The target is a YlbF family regulator from Phascolarctobacterium.

Target sequence: MNVYDCANELAKALKESHEFKKLQEARVVLKKDAQAEELANDFIKLSSEIELAKYQKQEVDKEKEEKLQKLSSLLSLNPTAMEYLHAFMRFQMMMADITKTINDVVKEAVGE

Starting nanobody, numbered sequentially rather than by an antibody scheme: QVQLQESGGGLVQPGGSLRLSCAASGFTFSRYFMYWVRQAPEKGLEWVSTIYPNGMFTYYKDSVKGRFTVSRDNAKNTLYLQMNSLKPEDAAQYYCAREDDGGSPGSYLEYRGQGTQVTVSS

Modelled complex:
């Protein structure tokens, strides 16, 4: 079994997944609404910054957390942005699982 | 098998507070959107609050905004609802619910606990 053939099969399975299809459908709708797109992207960016700080055990900026709450309120009023965010989060969770599986092999190869 | 167990309900006076808990088991709690819903006598299920898997996005029915706070502890597989400034119209059976399999946002019909009763005296 060739490792690169397996990688191509994984990519094919990803494109066929429910999560990928839902995200692509939501993205098509999102791109037709500039306000929704900006809102969703701002939330994803800010939430990613806060998650990274927590992962690195760094102090989380209280102003960022307050900004995230305000952004959440705006998102709740925008169904297009909400649909995209939901689909995005589900896809990201699937990718995190795949990434962990691969990273566990890398750790084994280099000694933990 | 998905299991959800609500607790923390009770009788309070108007303006009082209650904290509901929901213990989850039988699924990977941290991967699911979770909901609080409620049902008053002779009414259908009413959505109250939503919380995302990582706990960073929460949103609420307009009538409870500023009074209710949803949170989760993924290490303890527990969902919470802090209810402050309770009103008679908040009296209901409260359920925690898990996101339906393959569902759109706000889809929570398949997996609920037995509920916990909140009564606001007058």
């Amino acid at each position: 079994m060739n490792v690169y053939d397996c990688a191509n099969e994984l990519a094919k399975a990803l494109k066929e997944s429910h999560e990928f299809k839902k995200l692509q459908e939501a993205r098509v709708v999102l791109k037709k609404d500039a306000q929704a797109e900006e809102l969703a992207n701002d939330f994803i960016k800010l939430s990613s910054e806060i998650e990274l700080a927590k992962y690195q055990k760094q102090e989380v900026d209280k102003e960022k957390e307050e900004k995230l709450q305000k952004l959440s309120s705006l998102l709740s009023l925008n169904p297009t942005a909400m649909e995209y965010l939901h689909a995005f989060m589900r896809f990201q969770m699937m990718m995190a699982d795949i990434t962990k599986t691969i990273n566990d092999v890398v750790k084994e190869a280099v000694g933990e | 098998q998905v299991q959800l167990q609500e607790s923390g309900g009770g009788l309070v006076q108007p303006g009082g507070s209650l904290r509901l808990s929901c213990a989850a088991s039988g699924f990977t709690f941290s991967r699911y959107f979770m909901y609080w819903v409620r049902q008053a006598p002779e009414k259908g299920l009413e959505w109250v609050s939503t919380i995302y898997p990582n706990g960073m996005f929460t949103y609420y029915k307009d009538s409870v905004k500023g009074r209710f706070t949803v949170s989760r502890d993924n290490a303890k597989n527990t969902l919470y609802l802090q209810m402050n400034s309770l009103k008679p119209e908040d009296a209901a059976q409260y359920y925690c619910a898990r996101e339906d399999d393959g569902g759109s946002p706000g889809s929570y019909l398949e997996y609920r606990g037995q509920g916990t009763q909140v009564t606001v005296s007058s």

Nothing here has been tested at the bench; all structures and effects on binding are computed predictions.

## Variant 1: M56H and E99T

In the M56H/E99T variant, the predicted interaction with the target weakens, so the starting design remains the template. There, M56 in CDR2 lies against target S47, I50 and E51, while E99 in CDR3 hydrogen-bonds to target H86 and forms a salt bridge with R90. The variant cannot be placed reliably. Threonine lacks the charge for that bridge, but either mutation could be responsible.

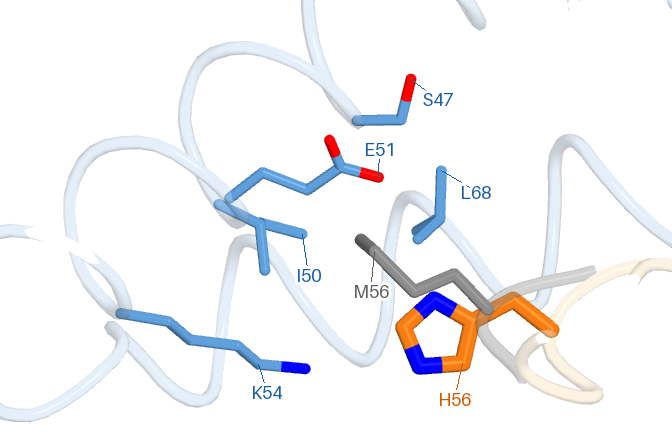
M56H, with the old side chain in gray, the new one in orange, and target S47, I50, E51, K54 and L68 in blue. Dashes in these pictures mark polar contacts in a single prediction; some don't hold up in repeat predictions, and the text doesn't count them.

## Variant 2: M56Y and S104H

What M56Y and S104H do, basically, is reduce predicted binding. The flexible methionine becomes a rigid, polar-tipped ring, and binder S104, which only grazes target K22, E83 and H86, gets bulkier. Without a dependable pose, it is unclear which change fits poorly.

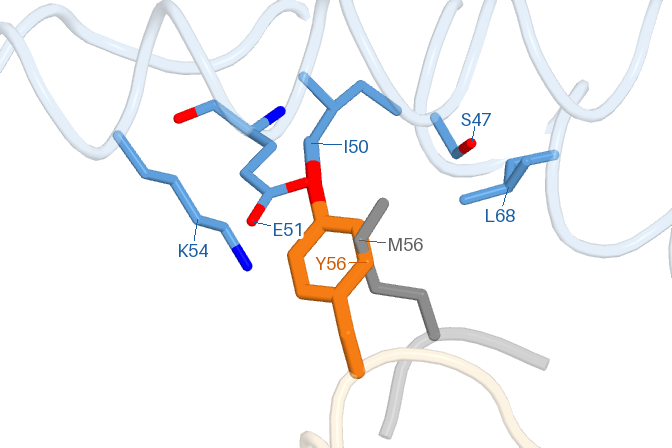
M56Y beside target S47, I50, E51, K54 and L68.

## Variant 3: F33Q and Y59H

The computed effect of F33Q and Y59H on binding is detrimental. In the template, F33 in CDR1 rests on target H86, and Y59 in CDR2 covers target S76 and M82. The new contacts are uncertain, though both replacements are more polar and plausibly give up hydrophobic packing.

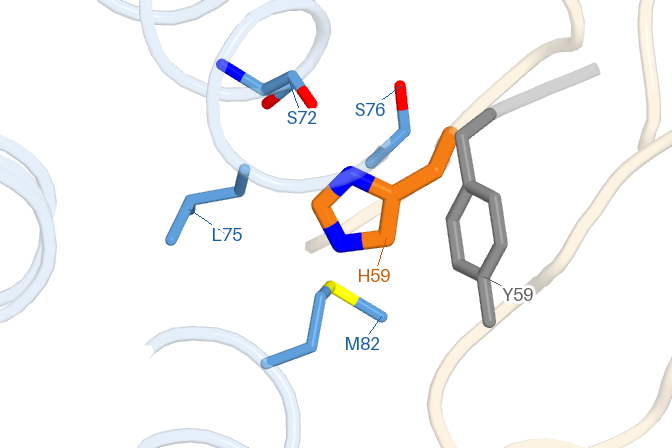
Y59H near target S72, L75, S76 and M82.

## Variant 4: E99S and P105N

With E99S and P105N, the modelled interaction is weaker. Serine cannot reproduce the salt bridge to target R90, and asparagine replaces a proline ring that sits against target E83 and H86. No clear binding mode emerges, so the lost charge is only a suspect.

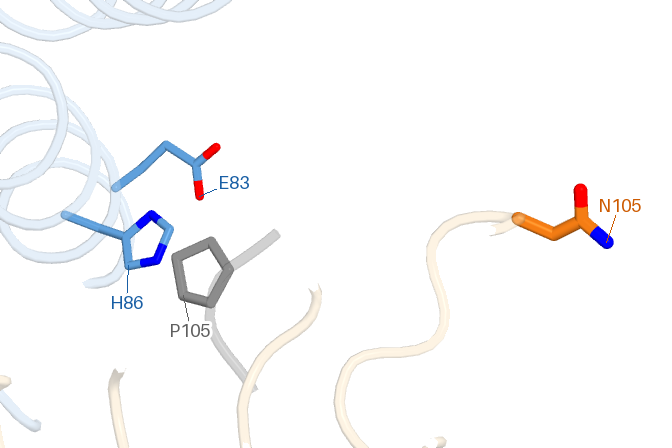
P105N laid onto the template's pose, with target E83 and H86.

## Variant 5: F33N and N54R

What F33N and N54R do is lower the expected affinity. The binder's ring against target H86 is gone, and a long, charged arginine replaces an asparagine that just brushes target E51 and M89. You might picture a salt bridge to E51, but the pose is too uncertain to support one.

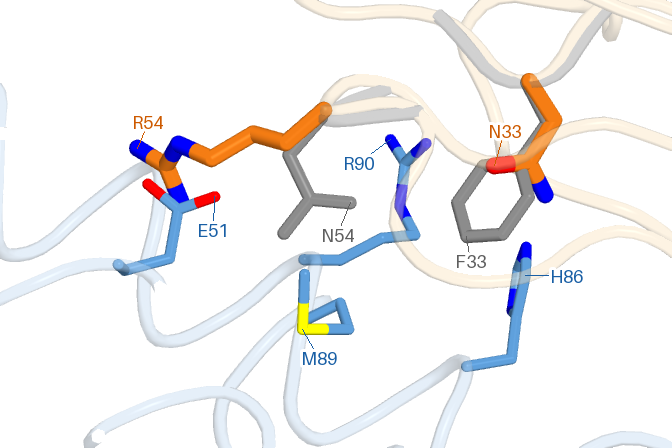
N54R and F33N laid onto the template's pose, with target E51, H86, M89 and R90.

## Variant 6: F33D and S104T

The effect of F33D and S104T on predicted binding is unfavorable, and the variant finds no convincing placement. Binder S104 makes little contact to begin with, whereas F33 leans on target H86. Every polar replacement of F33 has lost ground, suggesting that the ring matters, although each comes with a second mutation.

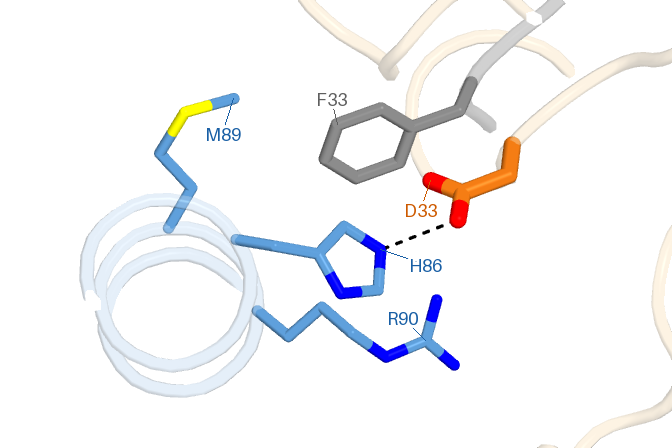
F33D facing target H86, M89 and R90.

## Variant 7: M56F and Y59F

In the M56F/Y59F variant, the predicted interaction strengthens, and this becomes the template. Binder F59 keeps tyrosine's contacts with target S76 and M82 and adds S72, L75 and L85. Dropping the hydroxyl probably lets the ring settle into this partly hydrophobic patch.

Binder F56 stays on target E51 but trades S47 and I50 for K54, while binder N54 and F57 gain packing against target M89. The credit belongs to the pair, since neither mutation is tried alone.

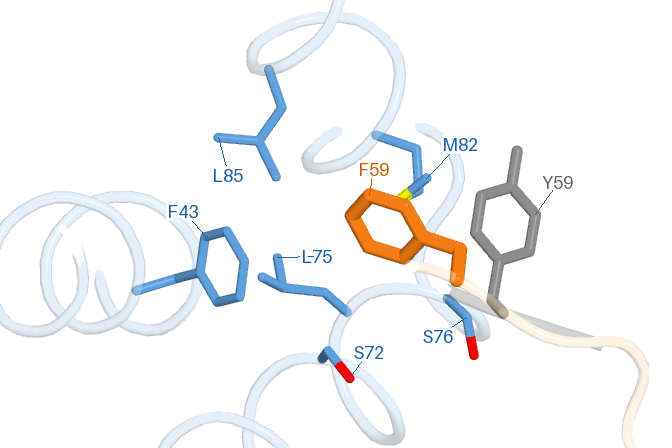
Y59F among target F43, S72, L75, S76, M82 and L85.

## Variant 8: F57V and F59N

What F57V and F59N do is cut predicted binding sharply. The template's F57 touches target F43, S47, L85 and M89, and its F59 covers the adjoining patch around target L75 and M82. The variant has no trustworthy pose, but replacing both rings with smaller side chains likely strips out much of the hydrophobic interface.

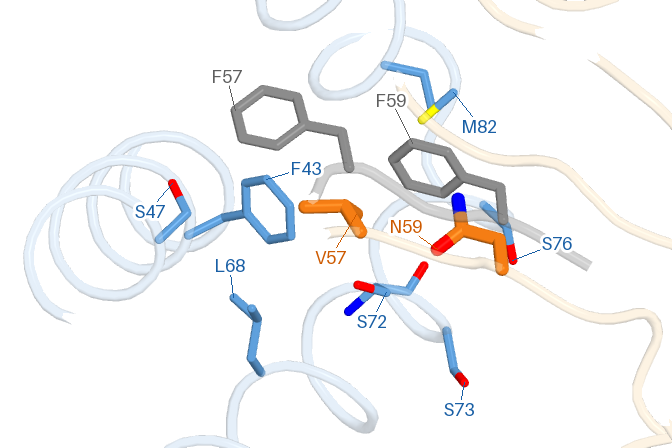
F57V and F59N with target F43, S47, L68, S72, S73, S76 and M82.

## Variant 9: E99K

The effect of E99K on computed binding is severely detrimental, and here the loss belongs to one position. Glutamate pairs with target H86 and R90, whereas lysine would bring a positive charge toward that arginine. A lost salt bridge plus repulsion is a reasonable inference, though the new geometry is unresolved.

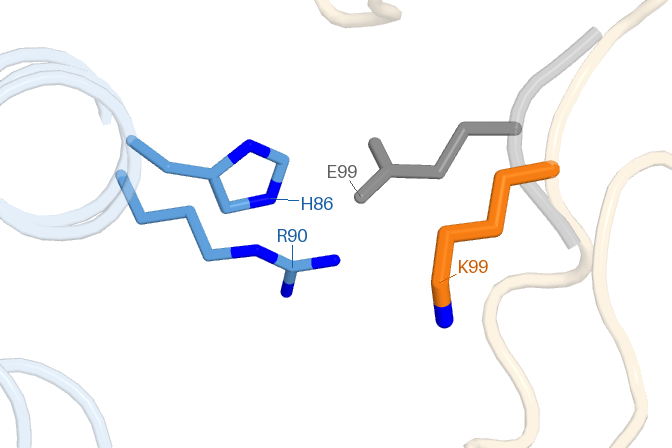
E99K laid onto the template's pose, with target H86 and R90.

## Variant 10: R31K and Y32F

With R31K and Y32F, the predicted interaction is roughly preserved, and the template stays as it is. Like arginine, lysine lies against target M93 and forms a salt bridge with D97, which probably explains the tolerance. It also makes a backbone hydrogen bond to target R90. Binder position 32 has no consistent target contact with either ring.

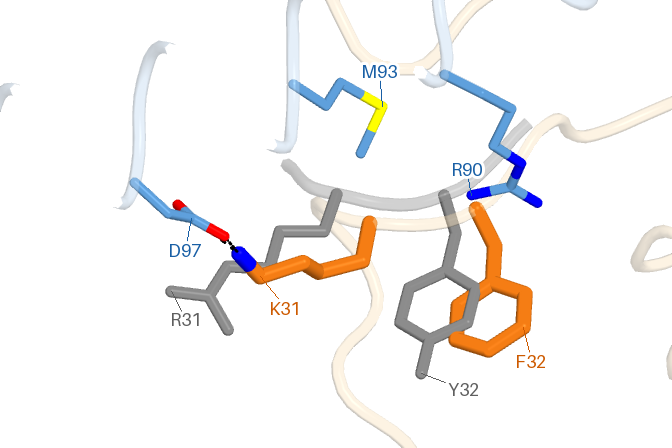
R31K and Y32F with target R90, M93 and D97.

## Variant 11: G102Y

What G102Y does, basically, is reduce modelled binding. Glycine has no stable contact, while tyrosine gains packing and a backbone hydrogen bond with target H18. Binder F57 also picks up target L68, and binder D101 makes a backbone hydrogen bond to target R90.

However, binder P53 and N54 come off target M89, and F57 leaves target L85. The added contacts may come at the expense of more valuable central packing.

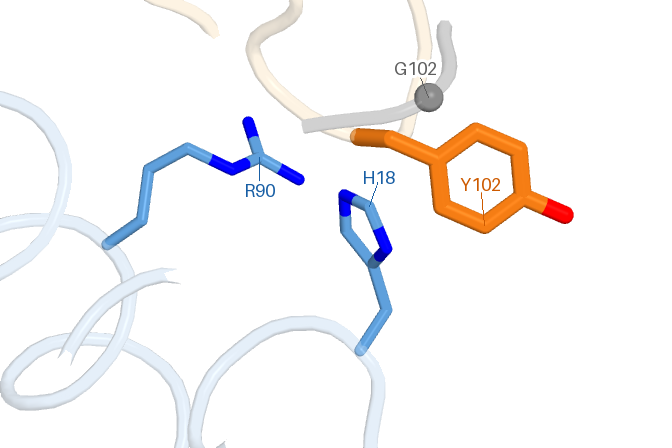
G102Y with target H18 and R90, the old binder laid onto the new pose.

## Variant 12: Y52W and P105A

The predicted effect of Y52W and P105A is favorable, and both join the template. The larger W52 ring keeps target L85 and M89 and reaches F43, a plausible fit for this hydrophobic surface. Binder F57 meanwhile exchanges target L85 and M89 for L68.

Binder A105 still touches target H86 and adds a backbone hydrogen bond to E83, perhaps because alanine has the backbone NH that proline lacks. Either mutation, or both, could supply the gain.

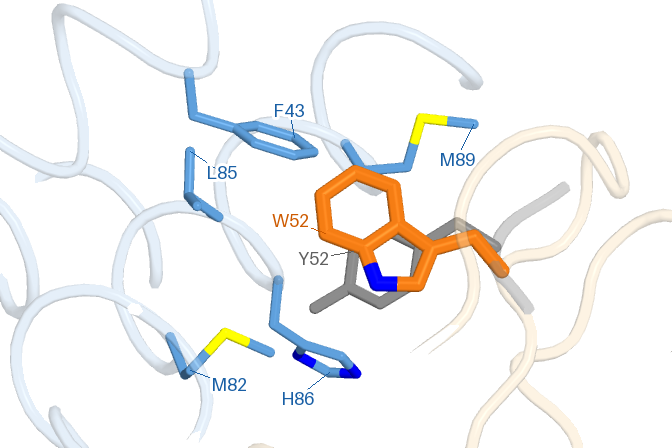
Y52W among target F43, M82, L85, H86 and M89.

## Variant 13: G106F

In the G106F variant, the computed interaction is stronger, and the mutation is carried forward. Where glycine makes no lasting contact, phenylalanine lies against target M82, which binder F59 also touches. Framework residue Y60 gains a backbone hydrogen bond to target S76. The new ring seems to extend an existing hydrophobic cluster without costing contacts elsewhere.

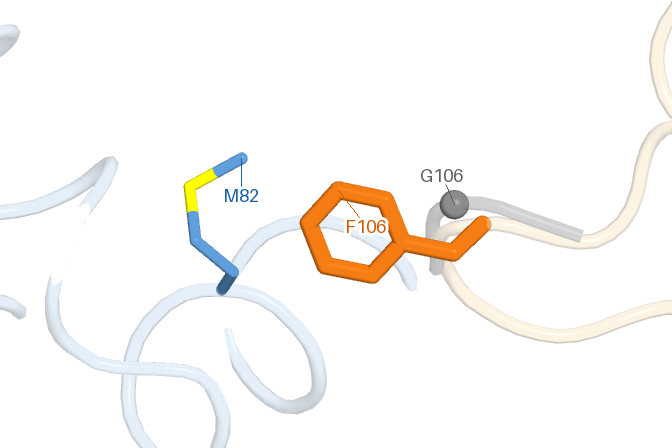
G106F beside target M82.

## Variant 14: Y35L and F57S

What Y35L and F57S do is weaken predicted binding. Binder F57 spans target F43, S47 and L68, but serine retains only F43. Binder Y35 just skims target H86, and leucine makes no regular contact. Gains between binder F56 and target E51, and between binder T58 and target S72, do not compensate. The missing ring at 57 looks like the likelier cause.

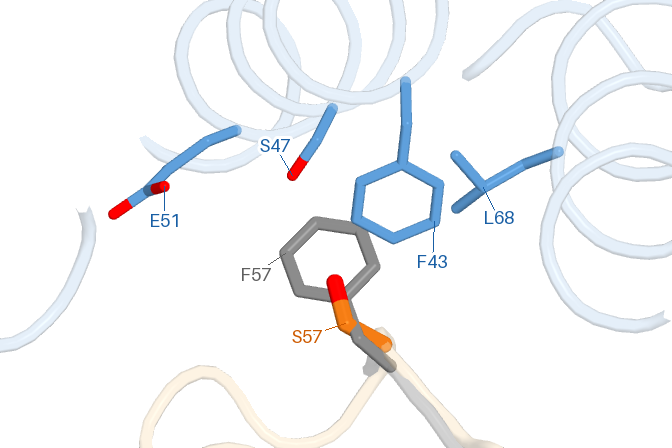
F57S with target F43, S47, E51 and L68.

## Variant 15: R31K

The effect of R31K alone on modelled binding is detrimental. Lysine keeps the salt bridge to target D97 and the backbone hydrogen bond to R90, but loses the packing against M93. In variant 10, on an earlier template and alongside Y32F, it retains M93 and is tolerated. That suggests the position needs packing as well as charge.

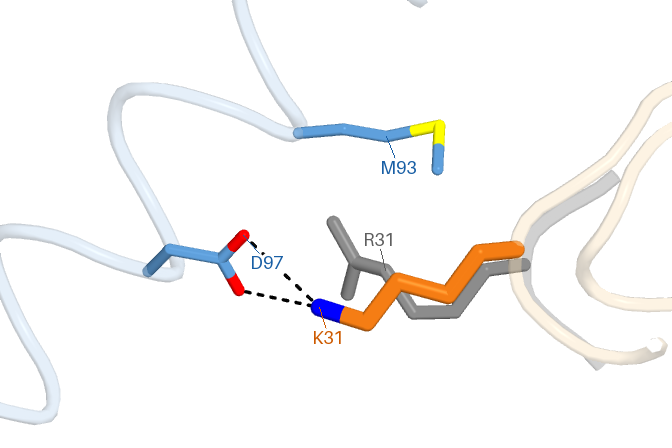
R31K next to target M93 and D97.

## Variant 16: F56G and F59Y

With F56G and F59Y, the predicted interaction is much weaker. Glycine gives up the contact with target K54. Binder F59 touches target F43, S72, L75 and M82, but tyrosine keeps only M82, consistent with a hydroxyl being unwelcome here. Hydrogen bonds from binder N54 to target E51 and from binder Y60 to target S76 also disappear, so both mutations may contribute.

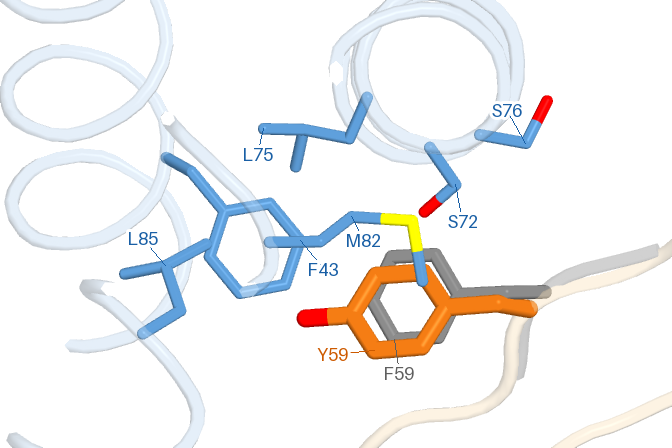
F59Y among target F43, S72, L75, S76, M82 and L85.

## Variant 17: R31W and F59H

What R31W and F59H do is greatly reduce the expected affinity. Tryptophan lies against target R90 and M93 but cannot form the salt bridge to D97. Histidine gains a hydrogen bond to target S72 while losing F43 and L75, and binder Y60 loses its bond to target S76. The new contacts appear to be poor substitutes for the charge pair and hydrophobic packing.

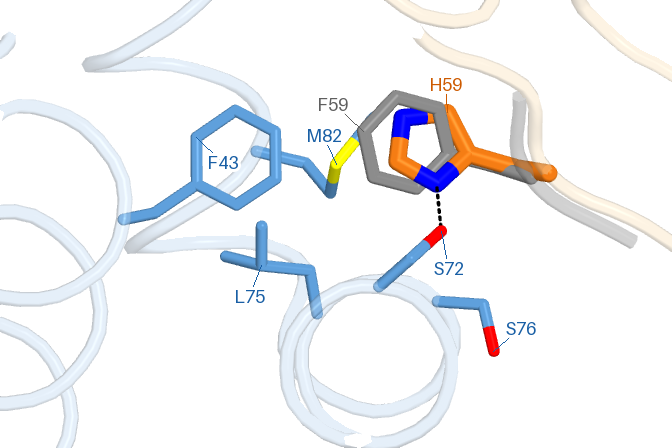
F59H with target F43, S72, L75, S76 and M82.

## Variant 18: R31Y and N54Q

The predicted effect of R31Y and N54Q is strongly detrimental. Tyrosine, like tryptophan, contacts target R90 and M93 and forfeits the D97 salt bridge. The longer glutamine rests on target M89 instead of hydrogen-bonding to E51. Both mutations trade a specific polar interaction for packing, which probably accounts for the loss.

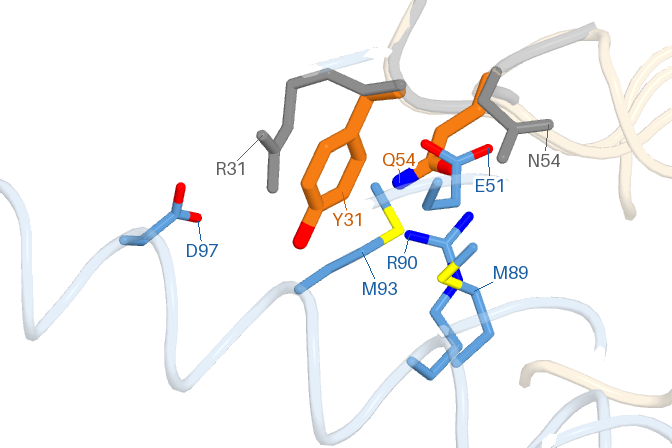
R31Y and N54Q with target E51, M89, R90, M93 and D97.

## What this target wants

The best design is variant 13, carrying Y52W, M56F, Y59F, P105A and G106F. It is predicted to bind far better than the starting nanobody, though confidence in its modelled interface is only moderate.

Final sequence: QVQLQESGGGLVQPGGSLRLSCAASGFTFSRYFMYWVRQAPEKGLEWVSTIWPNGFFTFYKDSVKGRFTVSRDNAKNTLYLQMNSLKPEDAAQYYCAREDDGGSAFSYLEYRGQGTQVTVSS

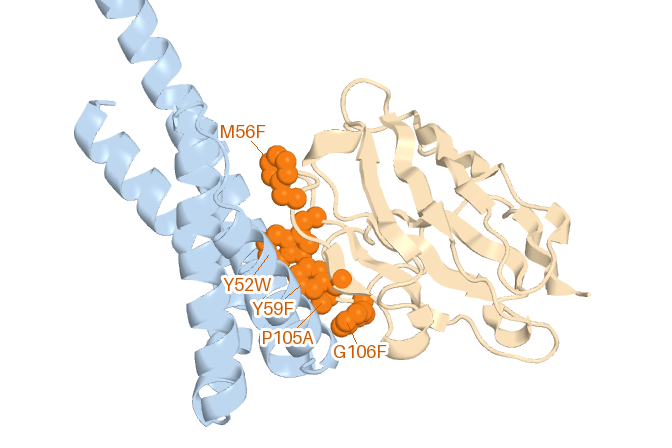
The final complex, with the target in pale blue, the binder in pale orange and side chains that differ from the start as orange spheres.

The predictions favor an aromatic binder surface, made of W52, F57, F59 and F106, over the target's helical patch of F43, L68, L75, M82, L85 and M89. Phenylalanine fares best of the residues tried at 59. Nearby, the favored design has F33 against target H86, M89 and R90, F56 against target K54, and a small A105 with a backbone hydrogen bond to target E83. Apart from F106, these preferences rest on paired mutations.

Around that patch, the predictions favor matched polar partners: acidic E99 for target H86 and R90, long, basic R31 for target M93 and D97, and, less certainly, N54 for target E51. They disfavor reversing the charge at binder position 99, putting aromatics at 31, replacing interface rings with small or polar residues, and adding bulk that disturbs existing packing, as G102Y appears to do.